Changing a minibinder against a NUDIX family hydrolase

The target was a NUDIX family hydrolase from Candidatus Nomurabacteria.

Target sequence: MSSERHQIYSAVYGILRKDNKVFLMRRFNTGYRDGFLTLPAGHIEKDELPRETMLRELREEIGIICNPESIIGVHAMHRMSGSDRTYVDYYFEISKYEGEPENKEPGKCDQIGWYDEKNLPENTLLHIKTVLGFIKNKIPISGMRKMD

Starting binder: MIVKRFRLLNGDDEKLEKLLEKFKEIEVPLDGDGEYFLKVLKGFLEGNNYEVLEMKREGDIVIVEVRNRRDKEKPPIIVVLELEDEEIFRKKR

This is the structural model for those sequences.
Amino acid sequence: MSSERHQIYSAVYGILRKDNKVFLMRRFNTGYRDGFLTLPAGHIEKDELPRETMLRELREEIGIICNPESIIGVHAMHRMSGSDRTYVDYYFEISKYEGEPENKEPGKCDQIGWYDEKNLPENTLLHIKTVLGFIKNKIPISGMRKMD
Amino acid sequence: MIVKRFRLLNGDDEKLEKLLEKFKEIEVPLDGDGEYFLKVLKGFLEGNNYEVLEMKREGDIVIVEVRNRRDKEKPPIIVVLELEDEEIFRKKR
């Protein structure tokens, strides 16, 4: 009889900056935290390494292309979500990329834009705001309970 | 290291109070002199639209002076946090 182990999800988050602003996307029609701003992100699929996932999600969600070496790991958060899921979130800064971000997922995102990182909208997801502050303060890893 | 309680001096800020309650859910490991705690608290506040103007620790007391970046006309708020250690092991015998 096999034992049950606590299973967790892995996701990647991409941080694009321009002129002290960070690129955010507003969730739409997803059934969870709709109306909130988040980073380009997605689950790591079977047989993917985190940077591979980041490359795929950047192309699929916002249509940008970058080399793997431009995907710089800057933080990881072990996060207990209010949706009863536990995540390990990998955060990457995207130091160089081709193209301009666009919304390639209009069925799940209804607004994109560049936001002042020192004055993020109140409808920015708490763990995103928190991690951006941790990155600025050179904290490489964190944990968060009872999200939401 | 956990936050036992906190209070705001010289002003009220409901958003800050809610935010500080959420801070209790952030992992803050023990690091001896408490420098890591201050770093985590600073990062959390600054990520959530509060400017940290000054921060210091005296034993189990942390005093932080913060300003809401969205309401710069309000004077800074002083927060006093009382800490207590999380002890994983009380005895070794």

All structures and effects on binding described here were predicted by computation, not measured.

Step 1. The changes were p.Lys22Glu/p.Arg69Gln. The binder's Lys22, in helix 1, had rested on the target's Leu126, and its loop residue Arg69 had hydrogen-bonded to the backbone of the target's Lys118. Predicted affinity turned out about the same, and the starting design remained the running best. Glu22 kept that contact and added the target's Met147, while Gln69 only grazed Lys118. Either both changes mattered little or they offset each other.

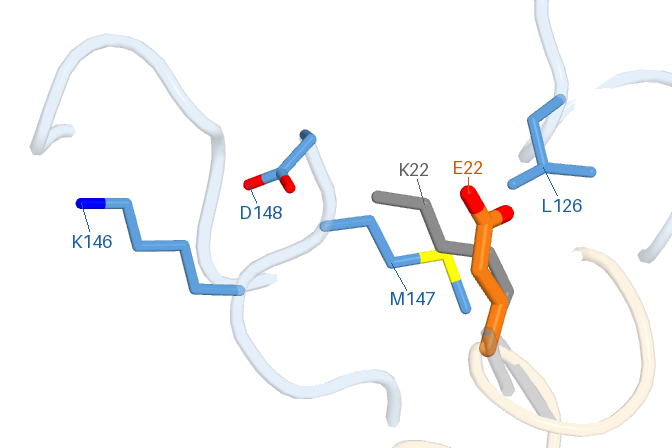
The binder's p.Lys22Glu near the target's Leu126 and Met147, with the old side chain gray, the new one orange and target residues blue. In every panel, a dashed line is a polar contact in that particular model; the text counts only contacts that most of the models share.

Step 2. In p.Glu27Gln/p.Phe44Leu/p.Arg70Glu, loop residue Glu27 had shared a backbone hydrogen bond with the target's Gly143, Phe44 in helix 2 had lain against Thr130, and loop residue Arg70 had bonded to Asn119 and Leu120. Relative to the running best, the predicted interaction was far weaker, and the variant was dropped. No reliable complex emerged. Glutamate cannot donate arginine's hydrogen bonds, which offers one possible explanation.

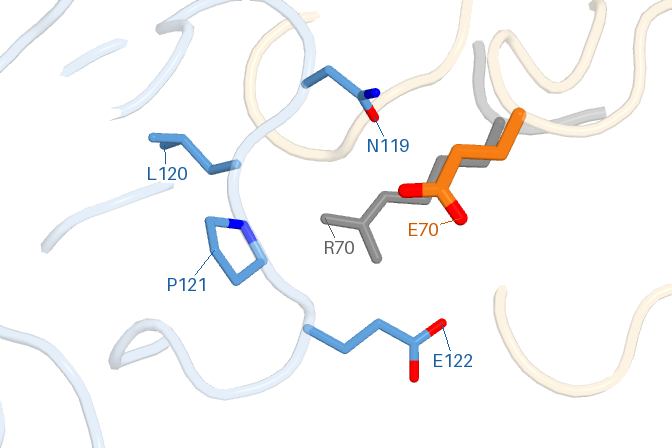
The binder's p.Arg70Glu beside the target's Asn119, Leu120, Pro121 and Glu122.

Step 3. Next came p.Tyr36Ala/p.Phe44Leu/p.Arg70Tyr. Tyr36, in helix 2, had brushed the target's Ile139 and Ile141; Phe44 had touched Thr130, and Arg70 had bonded to Asn119 and Leu120. The target was expected to be bound far worse than by the running best, which stayed. Again the binder's placement was uncertain. Steps 2 and 3 both shrank Phe44 and removed Arg70, so their effects could not be separated.

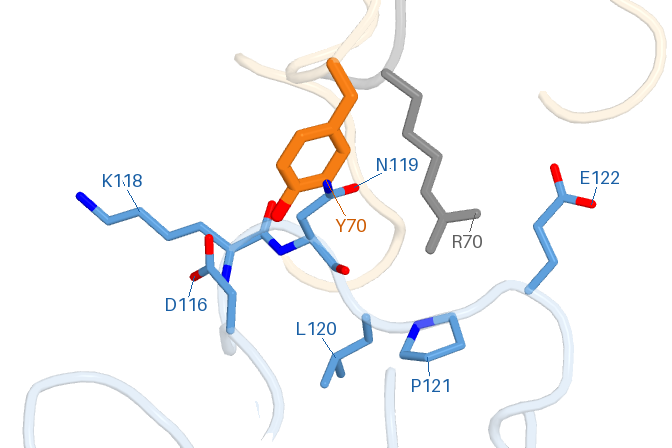
The binder's p.Arg70Tyr, laid onto the earlier design's pose, near the target's Asn119 to Glu122.

Step 4. The pair p.Met55Ile/p.Leu81Phe altered strands 2 and 4, where neither original residue had lasting contact with the target. Predicted affinity turned out higher, and this became the running best. The new residues also stayed clear of the target, and the binder's Glu25 lost its contact with the target's Lys146. Better packing within the binder was conceivable, but the interface contacts did not explain the gain.

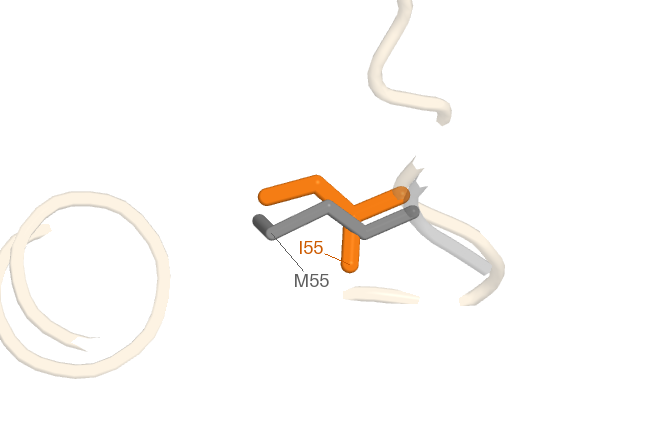
The binder's p.Met55Ile, with no target residue close enough to draw.

Step 5. In p.Lys22Glu/p.Glu25Asp/p.Tyr36Arg, Lys22 had touched the target's Leu126, Glu25 in helix 1 had paired backbones with Arg145, and Tyr36 had skimmed Ile139 and Ile141. The modelled interaction became far weaker, so the running best stood. Glu22 and Asp25 kept their contacts, but Arg36 made no lasting ones. Hydrogen bonds from the binder's Lys42 and Asn48 to the target's Asn137 and Thr130 disappeared, suggesting that helix 2 sat less well.

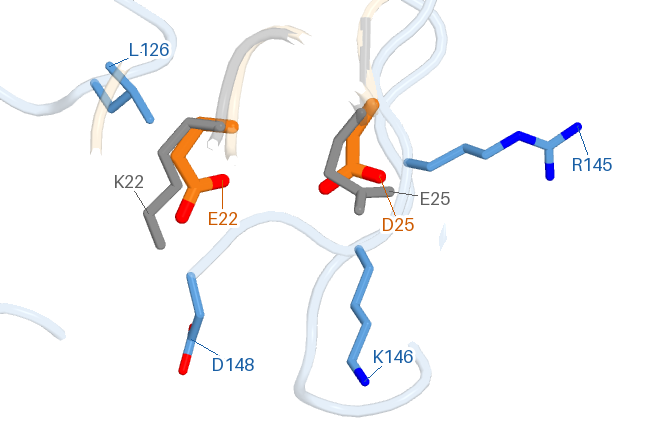
The binder's p.Glu25Asp/p.Lys22Glu near the target's Leu126, Arg145 and Lys146.

Step 6. Before p.Lys15Asn/p.Glu25Leu/p.Glu27Lys, Lys15 in helix 1 had formed a salt bridge with the target's Glu122, while Glu25 and Glu27 had made backbone bonds to Arg145 and Gly143. The target was predicted to be bound worse than by the running best, and the changes were discarded. Leu25 kept its bond, but the salt bridge and the Gly143 bond were gone. Lys27 lay near the target's Arg145, where repulsion between positive charges may have added to the cost.

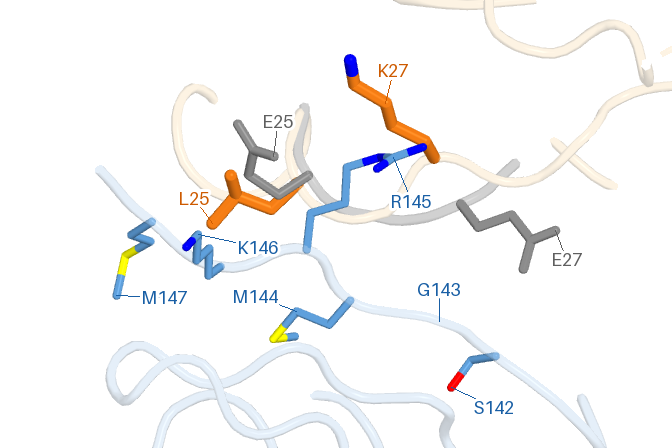
The binder's p.Glu25Leu/p.Glu27Lys along the target's Gly143 to Met147.

Step 7. The changes p.Glu27Leu/p.Lys39Arg/p.Arg70Val replaced Glu27, bonded to the target's Gly143; Lys39 in helix 2, resting on Ile139; and Arg70, bonded to the Leu120 backbone. Computed affinity turned out lower, leaving the running best in place. Arg39 still met Ile139, but Leu27 lost contact, Val70 hardly reached the target's Asn119, and the binder's Glu25 lost its bond to Arg145. Weakened anchoring at two separate patches was the likely reason.

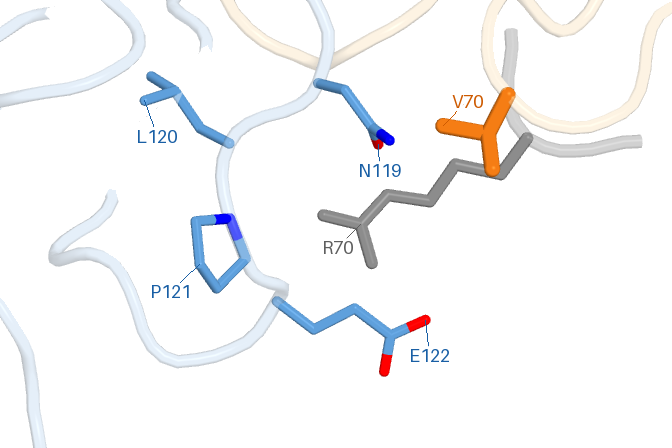
The binder's p.Arg70Val beside the target's Asn119 and Leu120.

Step 8. In p.Glu25Asp/p.Lys39Val, Glu25 had bonded to the target's Arg145 and Lys39 had leaned on Ile139. Relative to the running best, the predicted interaction was far weaker, and neither change was kept. Both contacts survived, and Asp25 also touched the target's Met147, so contacts did not account for the loss. Aspartate and valine both favor helices less than the residues they replaced, which may have mattered.

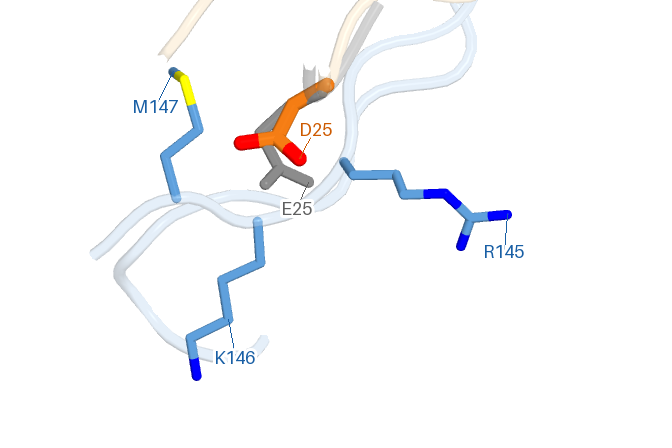
The binder's p.Glu25Asp near the target's Arg145, Lys146 and Met147.

Step 9. The set p.Lys15Glu/p.Glu25Pro/p.Arg69Gln altered the binder's partners for the target's Glu122, Arg145 and Lys118, respectively. The target was expected to be bound far worse than by the running best, which was retained. Pro25 preserved the backbone bond, and Gln69 scarcely touched Lys118. Glu15 put a negative charge beside the target's Glu122, plausibly turning attraction into repulsion, although proline could also have strained helix 1.

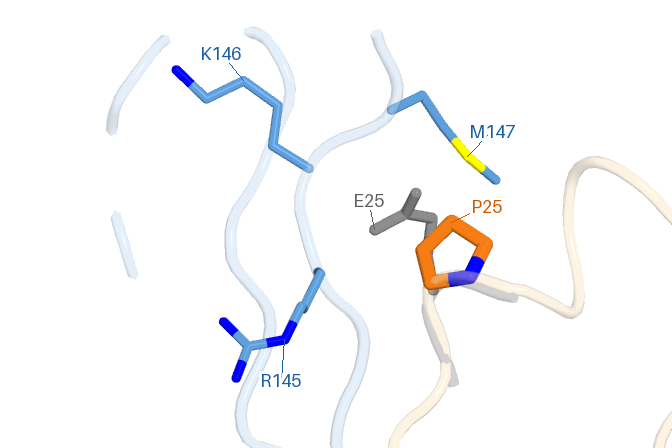
The binder's p.Glu25Pro near the target's Arg145, Lys146 and Met147.

Step 10. In p.Lys22Glu/p.Glu25Arg/p.Arg69Gln, the old residues had contacted the target's Leu126, Arg145 and Lys118, in that order. Predicted affinity turned out higher, and all three changes entered the running best. Arg25 lay along the target's Met144 to Met147, keeping the backbone pairing with Arg145 and adding another hydrogen bond to that backbone. Since the other two changes had together been neutral in step 1, albeit before step 4's changes, arginine's long, hydrogen-donating side chain probably supplied the gain.

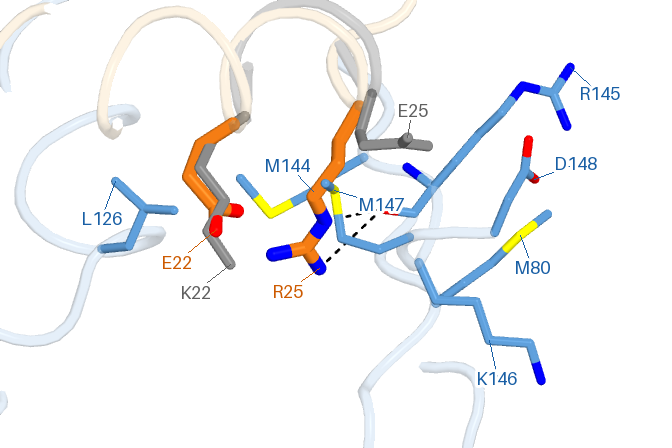
The binder's p.Glu25Arg/p.Lys22Glu near the target's Leu126 and Met144 to Met147.

Step 11. Before p.Glu22Ile/p.Ile26Ala/p.Glu46Asp, Glu22 had touched the target's Leu126, loop residue Ile26 had nestled against Phe134 and Met144, and Glu46 in helix 2 had hydrogen-bonded to Asn137. The modelled interaction was far weaker than that of the running best, which stayed. No dependable complex was obtained. Alanine may have left a hydrophobic gap, and aspartate may have fallen short of Asn137.

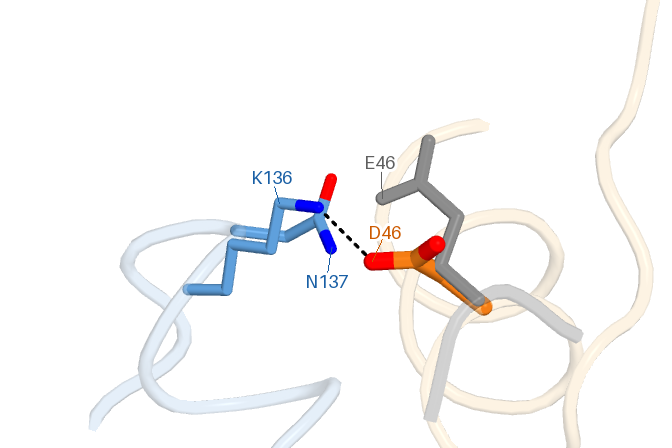
The binder's p.Glu46Asp beside the target's Lys136 and Asn137.

Step 12. In p.Arg25Tyr/p.Phe44Asn/p.Glu46Trp, Arg25 had spanned the target's Met144 to Met147, Phe44 had covered Leu126 and Thr130, and Glu46 had bonded to Asn137. The target was predicted to be bound far worse than by the running best, and the variant was set aside. Tyr25 bonded to the target's Asp148, Asn44 bonded to Thr130, and Trp46 found new packing, including Leu132 and Lys136. These apparently could not replace the aromatic cover at binder position 44 and the lost hydrogen bonds from positions 42, 46 and 48.

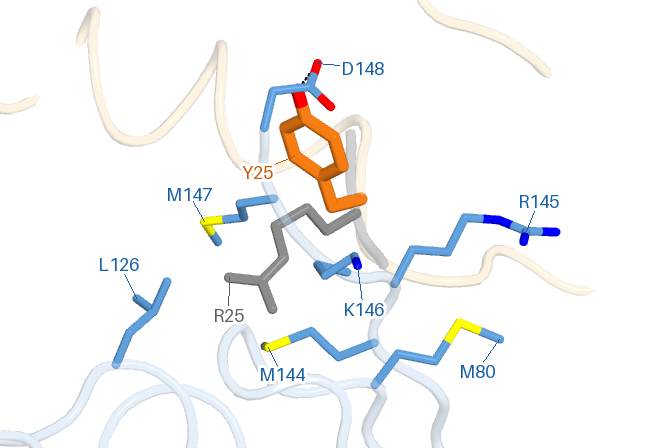
The binder's p.Arg25Tyr near the target's Met144 to Asp148.

Step 13. Next was p.Glu17Lys/p.Glu27Asp/p.Arg70Lys. Glu17 in helix 1 had no lasting target contact, Glu27 had bonded to the target's Gly143, and Arg70 to Asn119 and Leu120. Computed affinity turned out higher, making this the running best. Lys17 stayed off the interface, while Asp27 and Lys70 kept bonds to the same partners. The binder's Glu22 and Val40 gained contacts with the target's Met147 and Ile139, hinting at a snugger fit that no single change could claim.

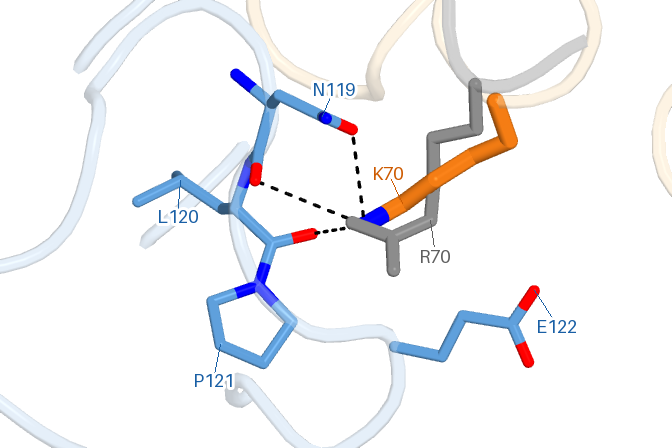
The binder's p.Arg70Lys beside the target's Asn119 and Leu120.

Step 14. In p.Leu19Met/p.Tyr36Glu/p.Asn48Asp, Leu19 in helix 1 had grazed the target's Leu126, Tyr36 had brushed Ile139 and Ile141, and Asn48 in helix 2 had touched Lys129 and bonded to Thr130. Relative to the running best, the predicted interaction was far weaker, and the changes were dropped. Met19 and Glu36 made no lasting contact. Asp48 traded its bond for a salt bridge with Lys129, which seemingly could not compensate, especially as the binder's Lys42 and Asn49 also lost hydrogen bonds.

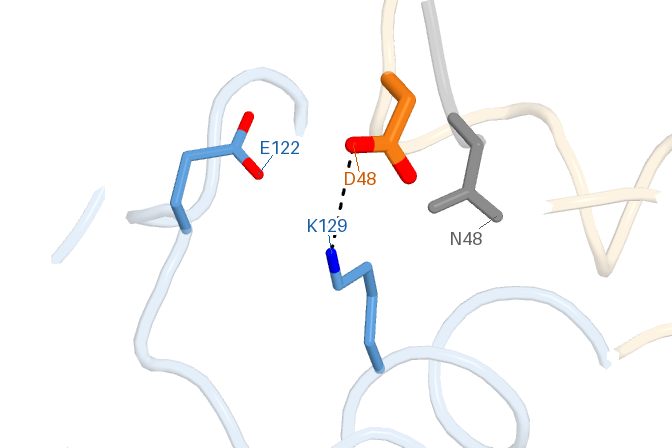
The binder's p.Asn48Asp near the target's Glu122 and Lys129, with the old binder laid onto the new pose.

Step 15. Before p.Gly43Ala/p.Glu46Gln/p.Asn48Asp, Gly43 in helix 2 had lightly touched the target's Thr130, Gly133, Phe134 and Asn137, while Glu46 and Asn48 had bonded to Asn137 and Thr130. The target was expected to be bound far worse than by the running best, which stood. Ala43 pressed against the target, Gln46 kept its bond, and Asp48 again exchanged the Thr130 bond for a salt bridge. The binder's Ile26 and Val40 lost contact with the target's Phe134 and Ile139, respectively, so the added methyl group may have shifted the fit.

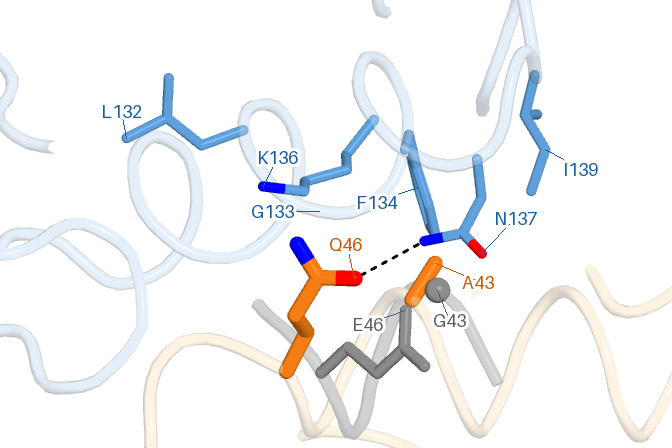
The binder's p.Gly43Ala/p.Glu46Gln near the target's Gly133, Phe134, Lys136 and Asn137.

Step 16. In p.Lys24Arg/p.Arg25Val/p.Ile26Ala, Lys24 in helix 1 had skimmed the target's Arg145, Arg25 had lain along Met144 to Met147, and Ile26 had met Phe134 and Met144. Predicted affinity turned out far lower, and the running best remained. As in step 11, which also introduced Ala26, the complex could not be modelled with confidence. Shortening two neighboring side chains probably removed too much packing.

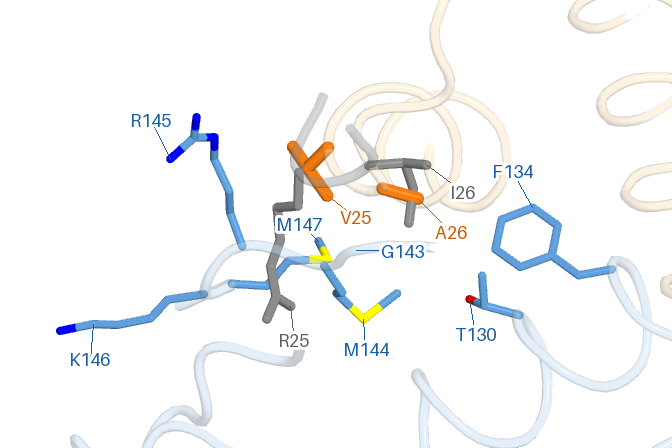
The binder's p.Arg25Val/p.Ile26Ala near the target's Phe134 and Met144 to Met147.

Step 17. In p.Lys24Tyr/p.Arg25Glu/p.Lys39Asn, Lys24 had grazed the target's Arg145, Arg25 had bonded twice to its backbone, and Lys39 had rested on Ile139. The modelled interaction was far weaker than that of the running best, so the variant was discarded. Tyr24 had no lasting contact, Glu25 lost the extra bond and some packing, and Asn39 hardly reached the target. The binder's Lys42 also lost its bond to the target's Asn137, and these losses probably added up.

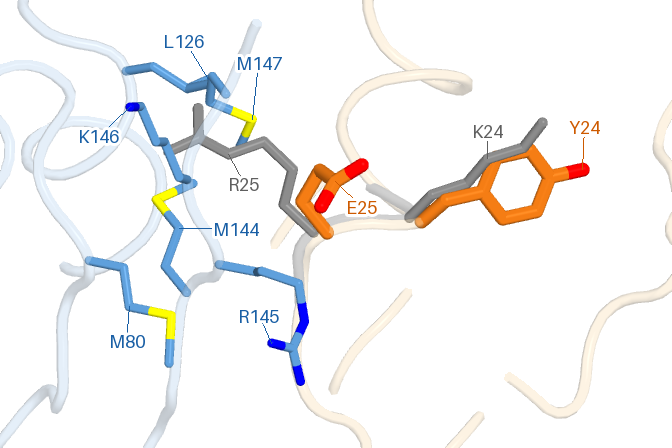
The binder's p.Arg25Glu/p.Lys24Tyr near the target's Met144 to Met147.

The best design overall came from step 13 and carried p.Glu17Lys/p.Lys22Glu/p.Glu25Arg/p.Glu27Asp/p.Met55Ile/p.Arg69Gln/p.Arg70Lys/p.Leu81Phe. It was predicted to bind far better than the starting design, with a confidently modelled interface.

Final binder: MIVKRFRLLNGDDEKLKKLLEEFKRIDVPLDGDGEYFLKVLKGFLEGNNYEVLEIKREGDIVIVEVRNQKDKEKPPIIVVFELEDEEIFRKKR

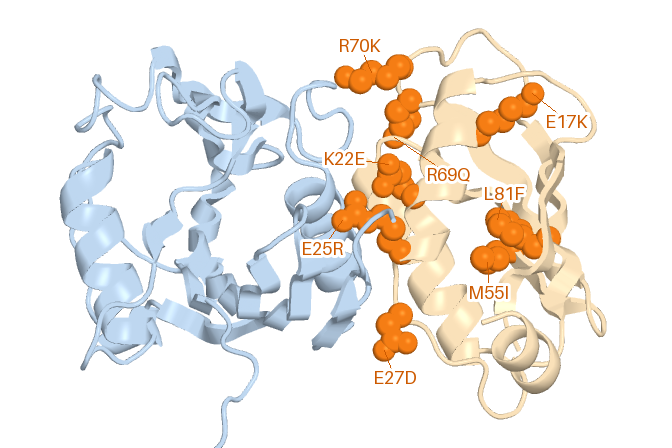
The final complex, with the target pale blue, the binder pale orange and side chains differing from the start as orange spheres.

Along the target's Gly143 to Met147, the predictions favored backbone pairing from binder positions 25 and 27, with arginine at 25, hydrophobic isoleucine at 26 and an acidic residue at 27. Against the target's Lys129 to Ile139, they favored a long side chain at binder position 39, nonpolar Val40 and Phe44, tiny Gly43, and hydrogen bonds from Lys42, Glu46 and Asn48. Near the target's Asn119 to Glu122, they favored Asn49, a positive hydrogen-bond donor at binder position 70, and lysine at 15 for the salt bridge.

Because changes always came in groups, the warnings are tentative. The predictions disfavored shrinking the binder's Ile26, Lys39 or Phe44, replacing Tyr36, putting aspartate at 25 or 48, and placing like charges beside the target's Glu122 or Arg145 from binder positions 15 and 27. New contacts generally did not pay when the hydrogen bonds of helix 2 were lost.